# Helical Minibinder Against FliS: Substitutions and Their Predicted Effects

The target is the flagellar protein FliS from Sporosarcina.

Target sequence: MYIKRAIEVYQTTASTTTPTIDSIIQLLNEMSSLLSETQATTERVANPDVTEPLKKLQYVLFELMGVVDQRSEEGKRLVLQYVVINQSLLTVQLHKYYELLPEIREQLDQLAEAWSEARQNQRRERFTTNSL

Starting binder sequence: NNVINETIELKKKIEALLDIEDDPDKIAEYKRLIGLLDSLIIAAKASDDSPELRAELVRIGRGFLKDLEEILARVQ

Modelled complex:
């Protein structure tokens, strides 16, 4: 319930305002949790239908790519990580390689870590810019 | 570069299909495919000045385009 609602709130907010870095990190952790639930379903159900949760994750990733500063080295790596995750989600959808789900979860966790580093660098740059 | 040009060409093709489509399920799929292709174009711009990132993008992009073409064939 909470993960689905959080994704819905992010999608509405992204269409009207730019989300904060903290909310992006929380959303990525909730996406990782959604994949954990999806993985459990693939292990419990013989013919699972996971198409809709994976498509929802792809749409969230599209919105997240729109807020990345691609000029920084951190932003360039974030954009590439988004592409890797989207390709992996596509592979699961198209070829039913559910064994990829733990790897995608790890990539989402790495993406959340990368946003956390971008937040720390932004704080340092604000202090530096104000001093200079 | 060949991957980036193929991405742009596939995007143009799907945009043309989208322009004349009135089935809402197909419209949604075409928009999703365009979004995935746009993600590759964005990554291509981000990797312009990094040979390491460009090489990784080319490897990922070939598999990505193959899968996107397969999905497009299923939607049509």
């Amino acid at each position: 319930m909470y993960i689905k609602r959080a994704i819905e709130v992010y999608q509405t907010t992204a269409s009207t305002t730019t989300p904060t870095i903290d909310s992006i990190i929380q959303l990525l952790n909730e996406m990782s949790s959604l994949l954990s639930e999806t993985q459990a379903t693939t292990e419990r159900v013989a013919n699972p239908d996971v198409t809709e949760p994976l498509k929802k994750l792809q749409y969230v990733l599209f919105e997240l790519m729109g807020v990345v500063d691609q000029r920084s080295e951190e932003g360039k790596r974030l954009v590439l990580q988004y592409v890797v995750i989207n390709q992996s989600l596509l592979t699961v959808q198209l070829h039913k390689y559910y064994e990829l789900l733990p790897e995608i979860r790890e990539q989402l966790d790495q993406l959340a870590e990368a946003w956390s580093e971008a937040r720390q660098n932004q704080r340092r740059e604000r202090f530096t810019t104000n001093s200079l | 570069n060949n991957v980036i040009n193929e991405t742009i060409e596939l995007k143009k093709k799907i945009e043309a299909l989208l322009d004349i489509e009135d089935d809402p399920d197909k419209i949604a799929e075409y928009k999703r495919l365009i979004g995935l292709l746009d993600s590759l174009i964005i990554a291509a711009k981000a990797s312009d000045d990094s040979p390491e990132l460009r090489a990784e993008l080319v490897r990922i992009g070939r598999g990505f385009l193959k899968d996107l073409e397969e999905i497009l064939a299923r939607v049509q």

Every structure and outcome below is computed by predictive models, not measured at the bench, so whether any of these designs really binds is unknown.

## Step 1: I to Y at position 42, with L to W at position 68

The starting design is the first template. Binder I42, in helix 2, packs on target M65; binder L68, in helix 3, packs on target L90. What happens when both become large aromatics, Y42 and W68?

Result: Predicted binding is greatly reduced, and the template stays as it was. The model no longer places the binder with confidence, so no new contacts can be read for either residue. The added bulk may be hard to accommodate, but the two substitutions are not separated here.

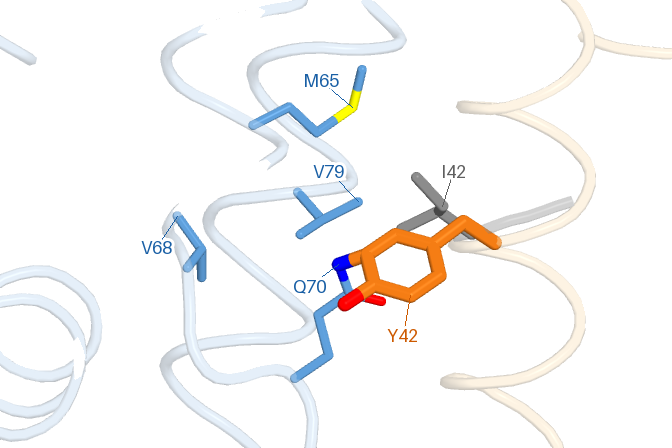
Close-up of I to Y at position 42 near target M65, V68, Q70 and V79, with the old side chain gray, the new one orange and the target's residues blue. Here and below, any dashes link polar atoms that lie close in one sampled model; the text goes by what most predictions agree on, which may be fewer bonds.

## Step 2: L to F at position 57

Binder L57 sits in helix 3 and packs on target L80. Can a flat aromatic ring do the work of the branched leucine?

Result: Predicted binding is essentially unchanged, so the substitution is not carried forward. F57 has only a marginal contact with target L80, and binder E56 stops packing there too. Toward the end of the helix, binder I71 now packs on target L94 and R74 hydrogen-bonds to that residue's backbone, while D67 loses its hydrogen bond to target H95. These gains and losses may roughly offset each other.

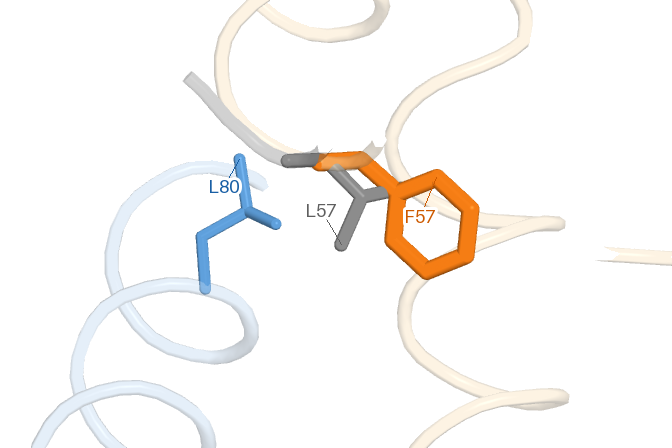
Close-up of L to F at position 57 near target L80.

## Step 3: D to L at position 49

Binder D49 lies in the loop between helices 2 and 3, where it forms a salt bridge with target K76. What if this acid becomes a greasy leucine?

Result: The substitution is computed to be highly unfavorable, and the template is kept. L49 grazes target L80 and the salt bridge is gone; a new contact between binder I71 and target L94 does not make up for it. The likely reason is charge: leucine cannot pair with a lysine as aspartate can.

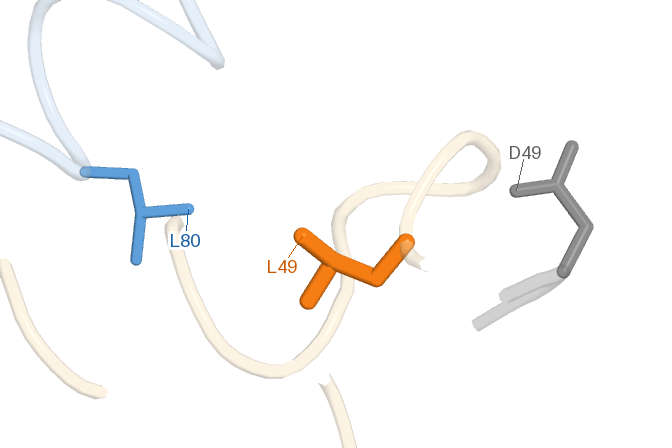
Close-up of D to L at position 49 near target L80, with the old binder laid onto the new pose.

## Step 4: F to R at position 64

Binder F64, in helix 3, packs on target V83, N86, Q87 and L90. Would a long, positively charged side chain be tolerated in its place?

Result: R64 is predicted to diminish binding severely, and F64 remains in the template. The model finds no placement it trusts, so the arginine's contacts are unknown. A plausible cause is the charge, which suits a surface containing V83 and L90 poorly.

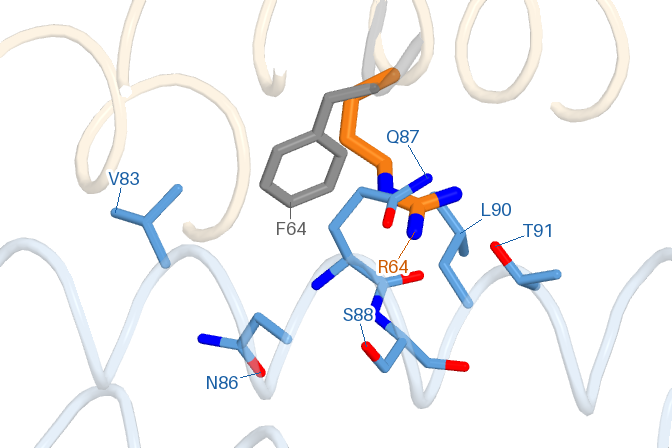
Close-up of F to R at position 64 near target V83, N86, Q87, S88, L90 and T91, with the variant laid onto the earlier design's pose.

## Step 5: E to R at position 29, with L to Y at position 40

Both residues are in helix 2. Binder E29 forms a salt bridge with target K55, while binder L40 only brushes target V83. What does reversing the charge at one position and adding a ring at the other do?

Result: The pair is inferior to the template, which is retained. Y40 does pack on target V83, but R29 has no lasting contact with the target. Elsewhere, binder L36 loses target F62 and A46 loses target K76, although L53 and L57 gain packing. Losing the opposite-charge pairing at K55 may contribute, but the substitutions were tried only together.

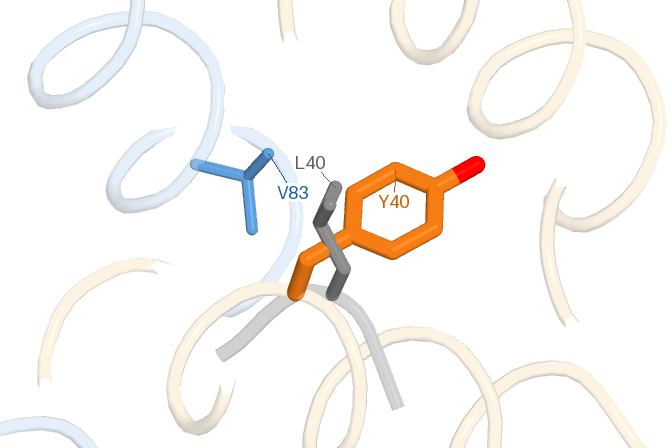
Close-up of L to Y at position 40 near target V83.

## Step 6: F to M at position 64, with L to V at position 68

Binder F64 still packs on target V83, N86, Q87 and L90, and L68, one helical turn further on, packs on target L90. How does a slimmer pair of nonpolar side chains compare?

Result: This version is predicted to bind more tightly, and both substitutions enter the template. M64 packs on target N86 and Q87, and its backbone hydrogen-bonds to Q87; V68 has only a slight contact with L90. Packing has shrunk overall, so the contacts do not clearly explain the gain, nor can it be assigned to one substitution.

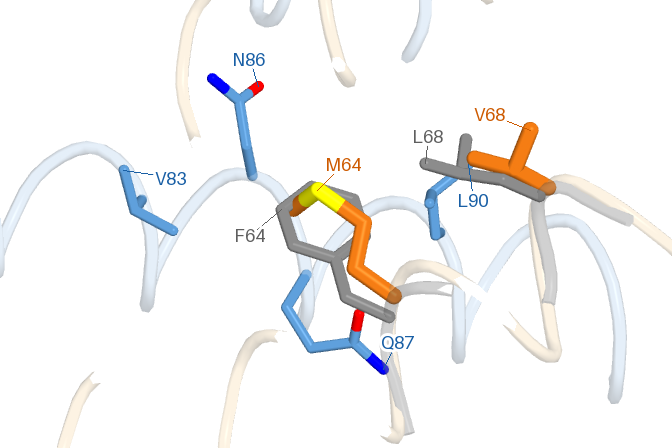
Close-up of F to M at position 64 and L to V at position 68 near target V83, N86, Q87 and L90.

## Step 7: R to Y at position 32

Binder R32, in helix 2, packs on target K55 and Y59 and hydrogen-bonds to Q58 and Q93, yet its positive charge lies close to that of K55. Is a neutral aromatic with a hydroxyl group a better neighbor?

Result: Predicted binding is improved, and Y32 joins the template. It packs on target K55, Q58 and Y59 and keeps a hydrogen bond to Q58, though not the one to Q93. Nearby, binder S39 gains packing on target F62 while L36 loses N86. Removing the like-charge clash with K55 probably helps.

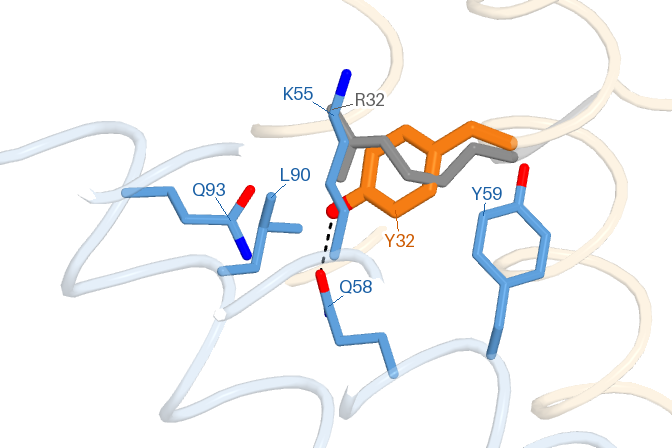
Close-up of R to Y at position 32 near target K55, Q58, Y59, L90 and Q93.

## Step 8: S to N at position 39, with A to I at position 46

In helix 2 of the template, binder S39 packs on target F62 and M65, and A46 packs on target Q70, K76 and V79. What follows from enlarging both?

Result: The double substitution is predicted to bind far more weakly, and neither change is kept. Oddly, N39 and I46 touch the same target residues as the side chains they replace, so the listed contacts do not account for the loss. Extra size in a close-fitting region is one possibility, but the blame cannot be divided.

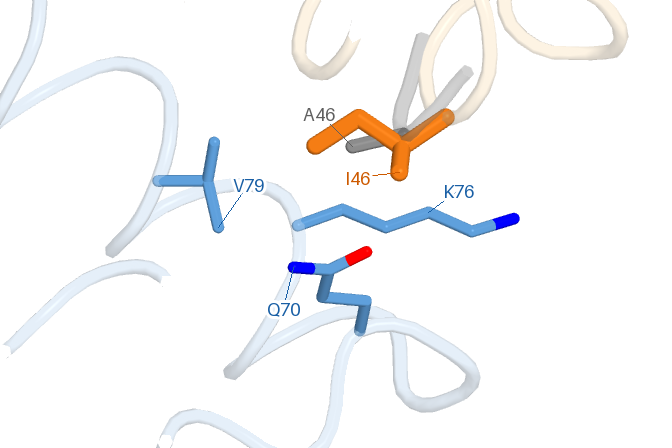
Close-up of A to I at position 46 near target Q70, K76 and V79.

## Step 9: Y to R at position 32, with L to I at position 36

Here arginine returns to position 32, where the template's Y32 packs on target K55, Q58 and Y59 and hydrogen-bonds to Q58. One turn along helix 2, binder L36 packs on target F62 and L90 and becomes isoleucine. Does the pair match the template?

Result: By the score it is inferior, and Y32 and L36 stay. R32 recovers its hydrogen bonds to target Q58 and Q93, but again sits near the like charge of K55. I36 keeps F62 and L90 and adds Q58. The renewed repulsion is a reasonable suspect, in line with step 7, while the isoleucine's own effect remains unknown.

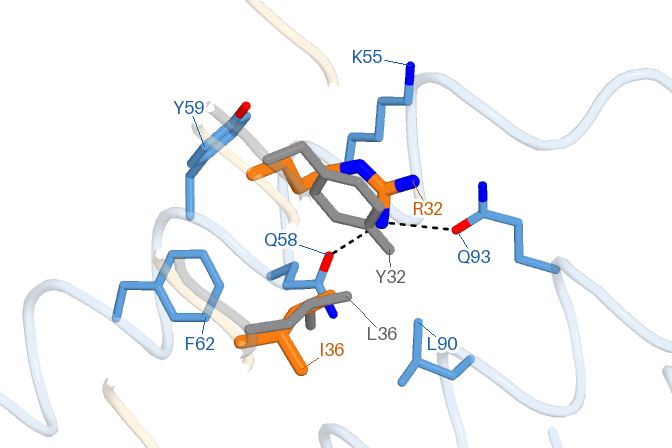
Close-up of Y to R at position 32 and L to I at position 36 near target K55, Q58, Y59, F62, L90 and Q93.

## Step 10: L to K at position 36, with L to H at position 53

Binder L36 packs on target F62 and L90 from helix 2; binder L53 packs on target L80 from helix 3. Can polar side chains at both positions earn their place through hydrogen bonds?

Result: The combination is computed to be very unfavorable, and the template is unchanged. New hydrogen bonds do form, from K36 to target N86, including its backbone, and from H53 to target E73. K36 still packs on L90, along with Q58 and N86, but loses F62. Exchanging nonpolar packing for polar contacts may cost more than it returns, though neither position is isolated.

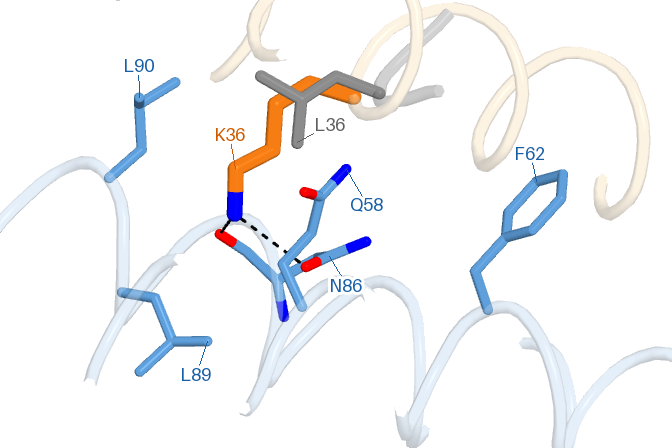
Close-up of L to K at position 36 near target Q58, F62, N86, L89 and L90.

## Step 11: Y to E at position 32, with I to E at position 60

Binder Y32 faces target K55, Q58 and Y59, while binder I60, in helix 3, packs on target V84 and Q87. Would negative charge serve at both positions, given the lysine near the first?

Result: Predicted binding is strongly reduced, and the template stands. E32 packs on target K55 alone, with no salt bridge recorded, and E60 keeps only V84. Putting a charge against a valine is a likely penalty, but the two glutamates cannot be judged separately.

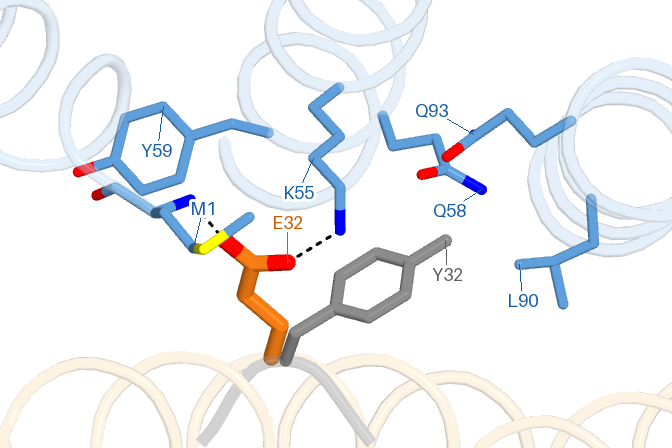
Close-up of Y to E at position 32 near target M1, K55, Q58, Y59, L90 and Q93.

## Step 12: A to W at position 46

Binder A46, near the end of helix 2, packs on target Q70, K76 and V79. Does the largest side chain improve on one of the smallest?

Result: W46 is predicted to diminish binding, so alanine remains. The tryptophan keeps all three packing contacts and even adds a hydrogen bond to target Q70. More contact has not meant a better prediction; its bulk may strain the fit.

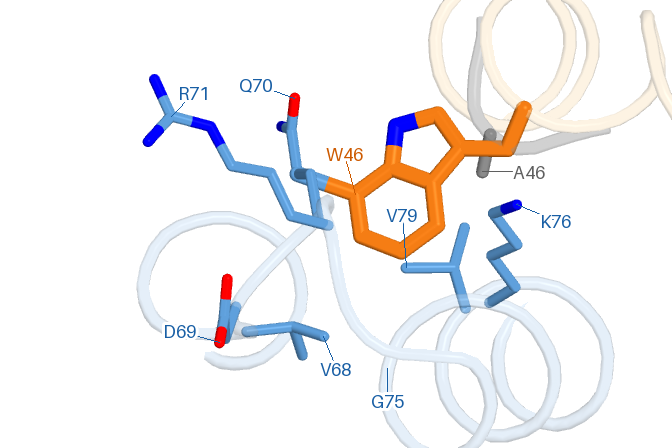
Close-up of A to W at position 46 near target V68, D69, Q70, R71, G75, K76 and V79.

## Step 13: E to S at position 29, with Y to F at position 32

Binder E29 holds a salt bridge with target K55, and Y32 packs on K55, Q58 and Y59 with a hydrogen bond to Q58. What remains if the first loses its charge and the second its hydroxyl?

Result: The pair is far inferior to the template, which is kept. S29 makes no steady contact with the target, and F32 packs only on Q58. Lost charge pairing and lost hydrogen bonding are both plausible causes, and this step cannot weigh one against the other.

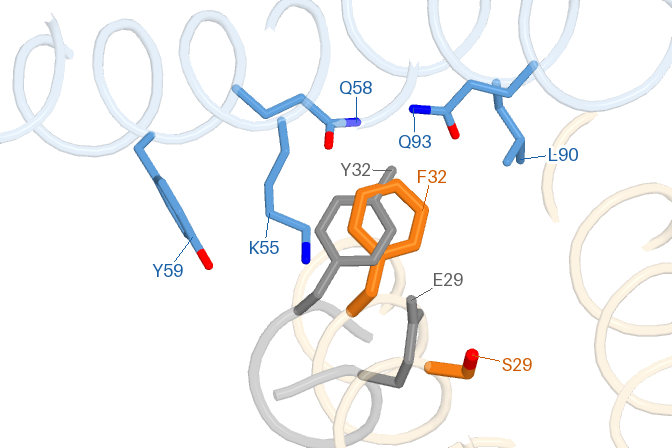
Close-up of Y to F at position 32 and E to S at position 29 near target K55, Q58, Y59, L90 and Q93.

## Step 14: A to F at position 43

Binder A43, in helix 2, barely reaches target V79 and V83. Can a phenylalanine make fuller use of this nonpolar patch?

Result: Predicted binding stays about level, and A43 is retained. F43 does pack on target V79, L80 and V83. Meanwhile binder L57 loses L80, M64 loses N86, and I60 trades V84 for V83. The new ring's packing may simply be offset by what its neighbors give up.

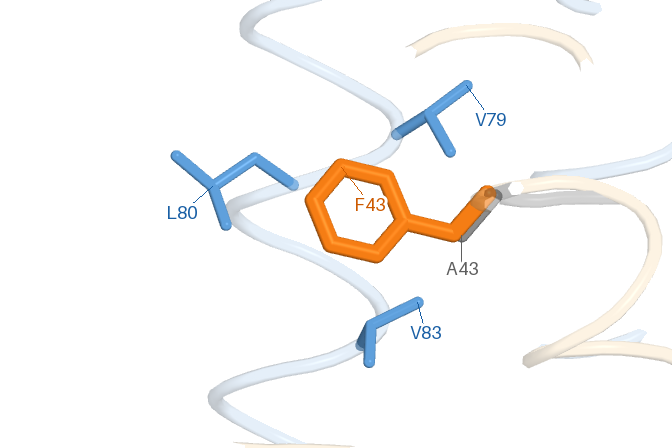
Close-up of A to F at position 43 near target V79, L80 and V83.

## Step 15: A to Q at position 46

Position 46 comes up again, with A46 still packing on target Q70, K76 and V79. Does a flexible, polar side chain fare well there?

Result: Q46 is predicted to bind more weakly, and the template keeps its alanine. The glutamine packs on target K76 and V79 but not Q70, and binder L53 loses its packing on L80. Size is again a candidate, since glutamine, like tryptophan, is much larger than alanine.

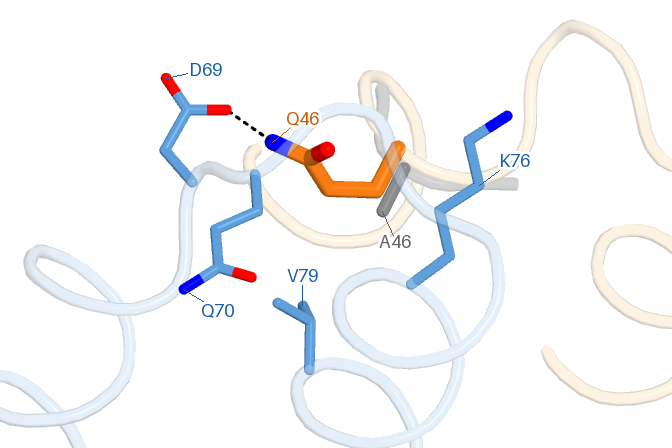
Close-up of A to Q at position 46 near target D69, Q70, K76 and V79.

## Step 16: G to W at position 35

Binder G35, in helix 2, has no side chain to offer and only skims target F62. Would a tryptophan fill useful space?

Result: The substitution is computed to be strongly unfavorable, and G35 stays. W35 packs on target Y59 and F62, and binder I42 also reaches F62, but L36 loses that residue. Such a large side chain probably crowds a place that suits glycine.

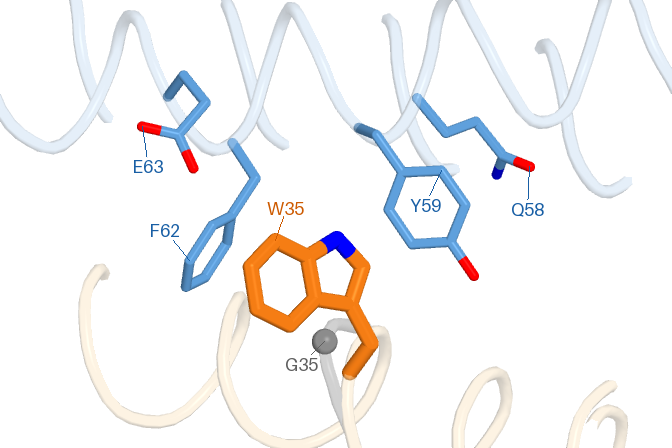
Close-up of G to W at position 35 near target Q58, Y59, F62 and E63.

## Step 17: I to A at position 71

Binder I71, late in helix 3, packs on target L94. What does cutting it back to alanine cost or gain?

Result: A71 is predicted to boost binding and enters the template. It scarcely contacts target L94 itself. Around it, binder Y32 adds a hydrogen bond to target Q93, L36 packs on N86, and D67 switches its hydrogen bond from H95 to T91; A46 loses V79 and I60 loses Q87. The smaller side chain may let its neighbors settle better, though the mixed changes leave this uncertain.

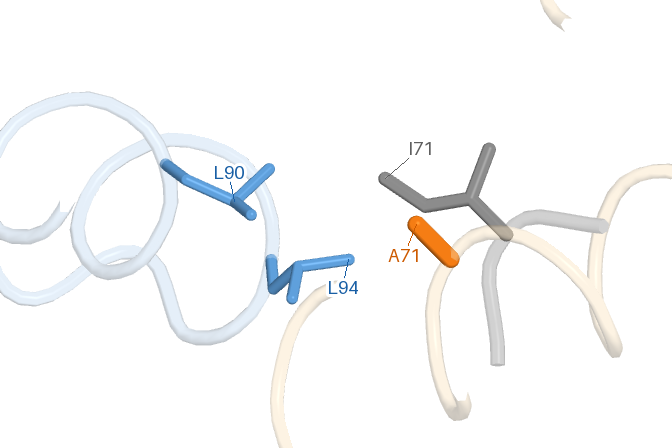
Close-up of I to A at position 71 near target L90 and L94.

## The best design

The best design is the template after step 17. It carries R to Y at position 32, F to M at position 64, L to V at position 68 and I to A at position 71, and is computed to be far superior to the starting design.

Final binder sequence: NNVINETIELKKKIEALLDIEDDPDKIAEYKYLIGLLDSLIIAAKASDDSPELRAELVRIGRGMLKDVEEALARVQ

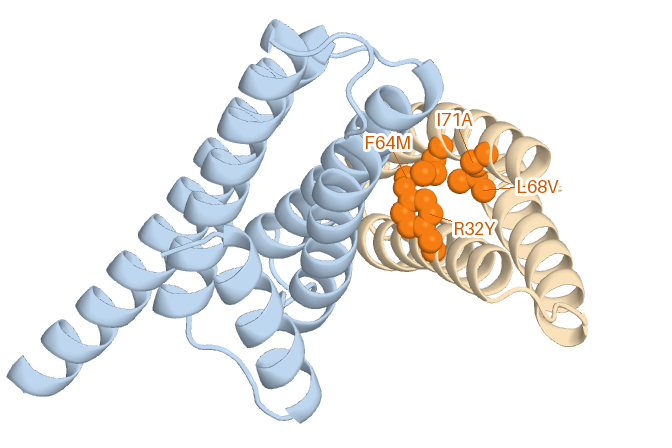
The whole final complex, with the target pale blue, the binder pale orange and the side chains that differ from the start shown as orange spheres.

## What this target wants from a binder

The predictions favor acids opposite the target's basic residues. D49 pairs with K76, and replacing it alone is costly. E29 pairs with K55, and both pairs of substitutions that removed it scored worse. E52 pairs with R77 but was never tested.

Position 32 favors tyrosine, which combines ring packing with hydrogen bonding. Arginine is inferior beside K55; glutamate and phenylalanine failed only in company, so their verdicts are less certain.

Along the middle of the interface, nonpolar side chains at positions 36, 57, 60 and 64 face F62, L80, V84 and the N86 to L90 stretch. Charge is best avoided at 64, and probably at 36 and 60, where it was tested only in pairs. Position 57 accepts leucine or phenylalanine equally.

Small residues matter as well. The predictions favor glycine at 35, alanine at 46 and alanine at 71, while 43 tolerates phenylalanine without benefit. Filling every gap is therefore a poor rule here: several larger side chains gained contacts, yet none of those substitutions improved the prediction.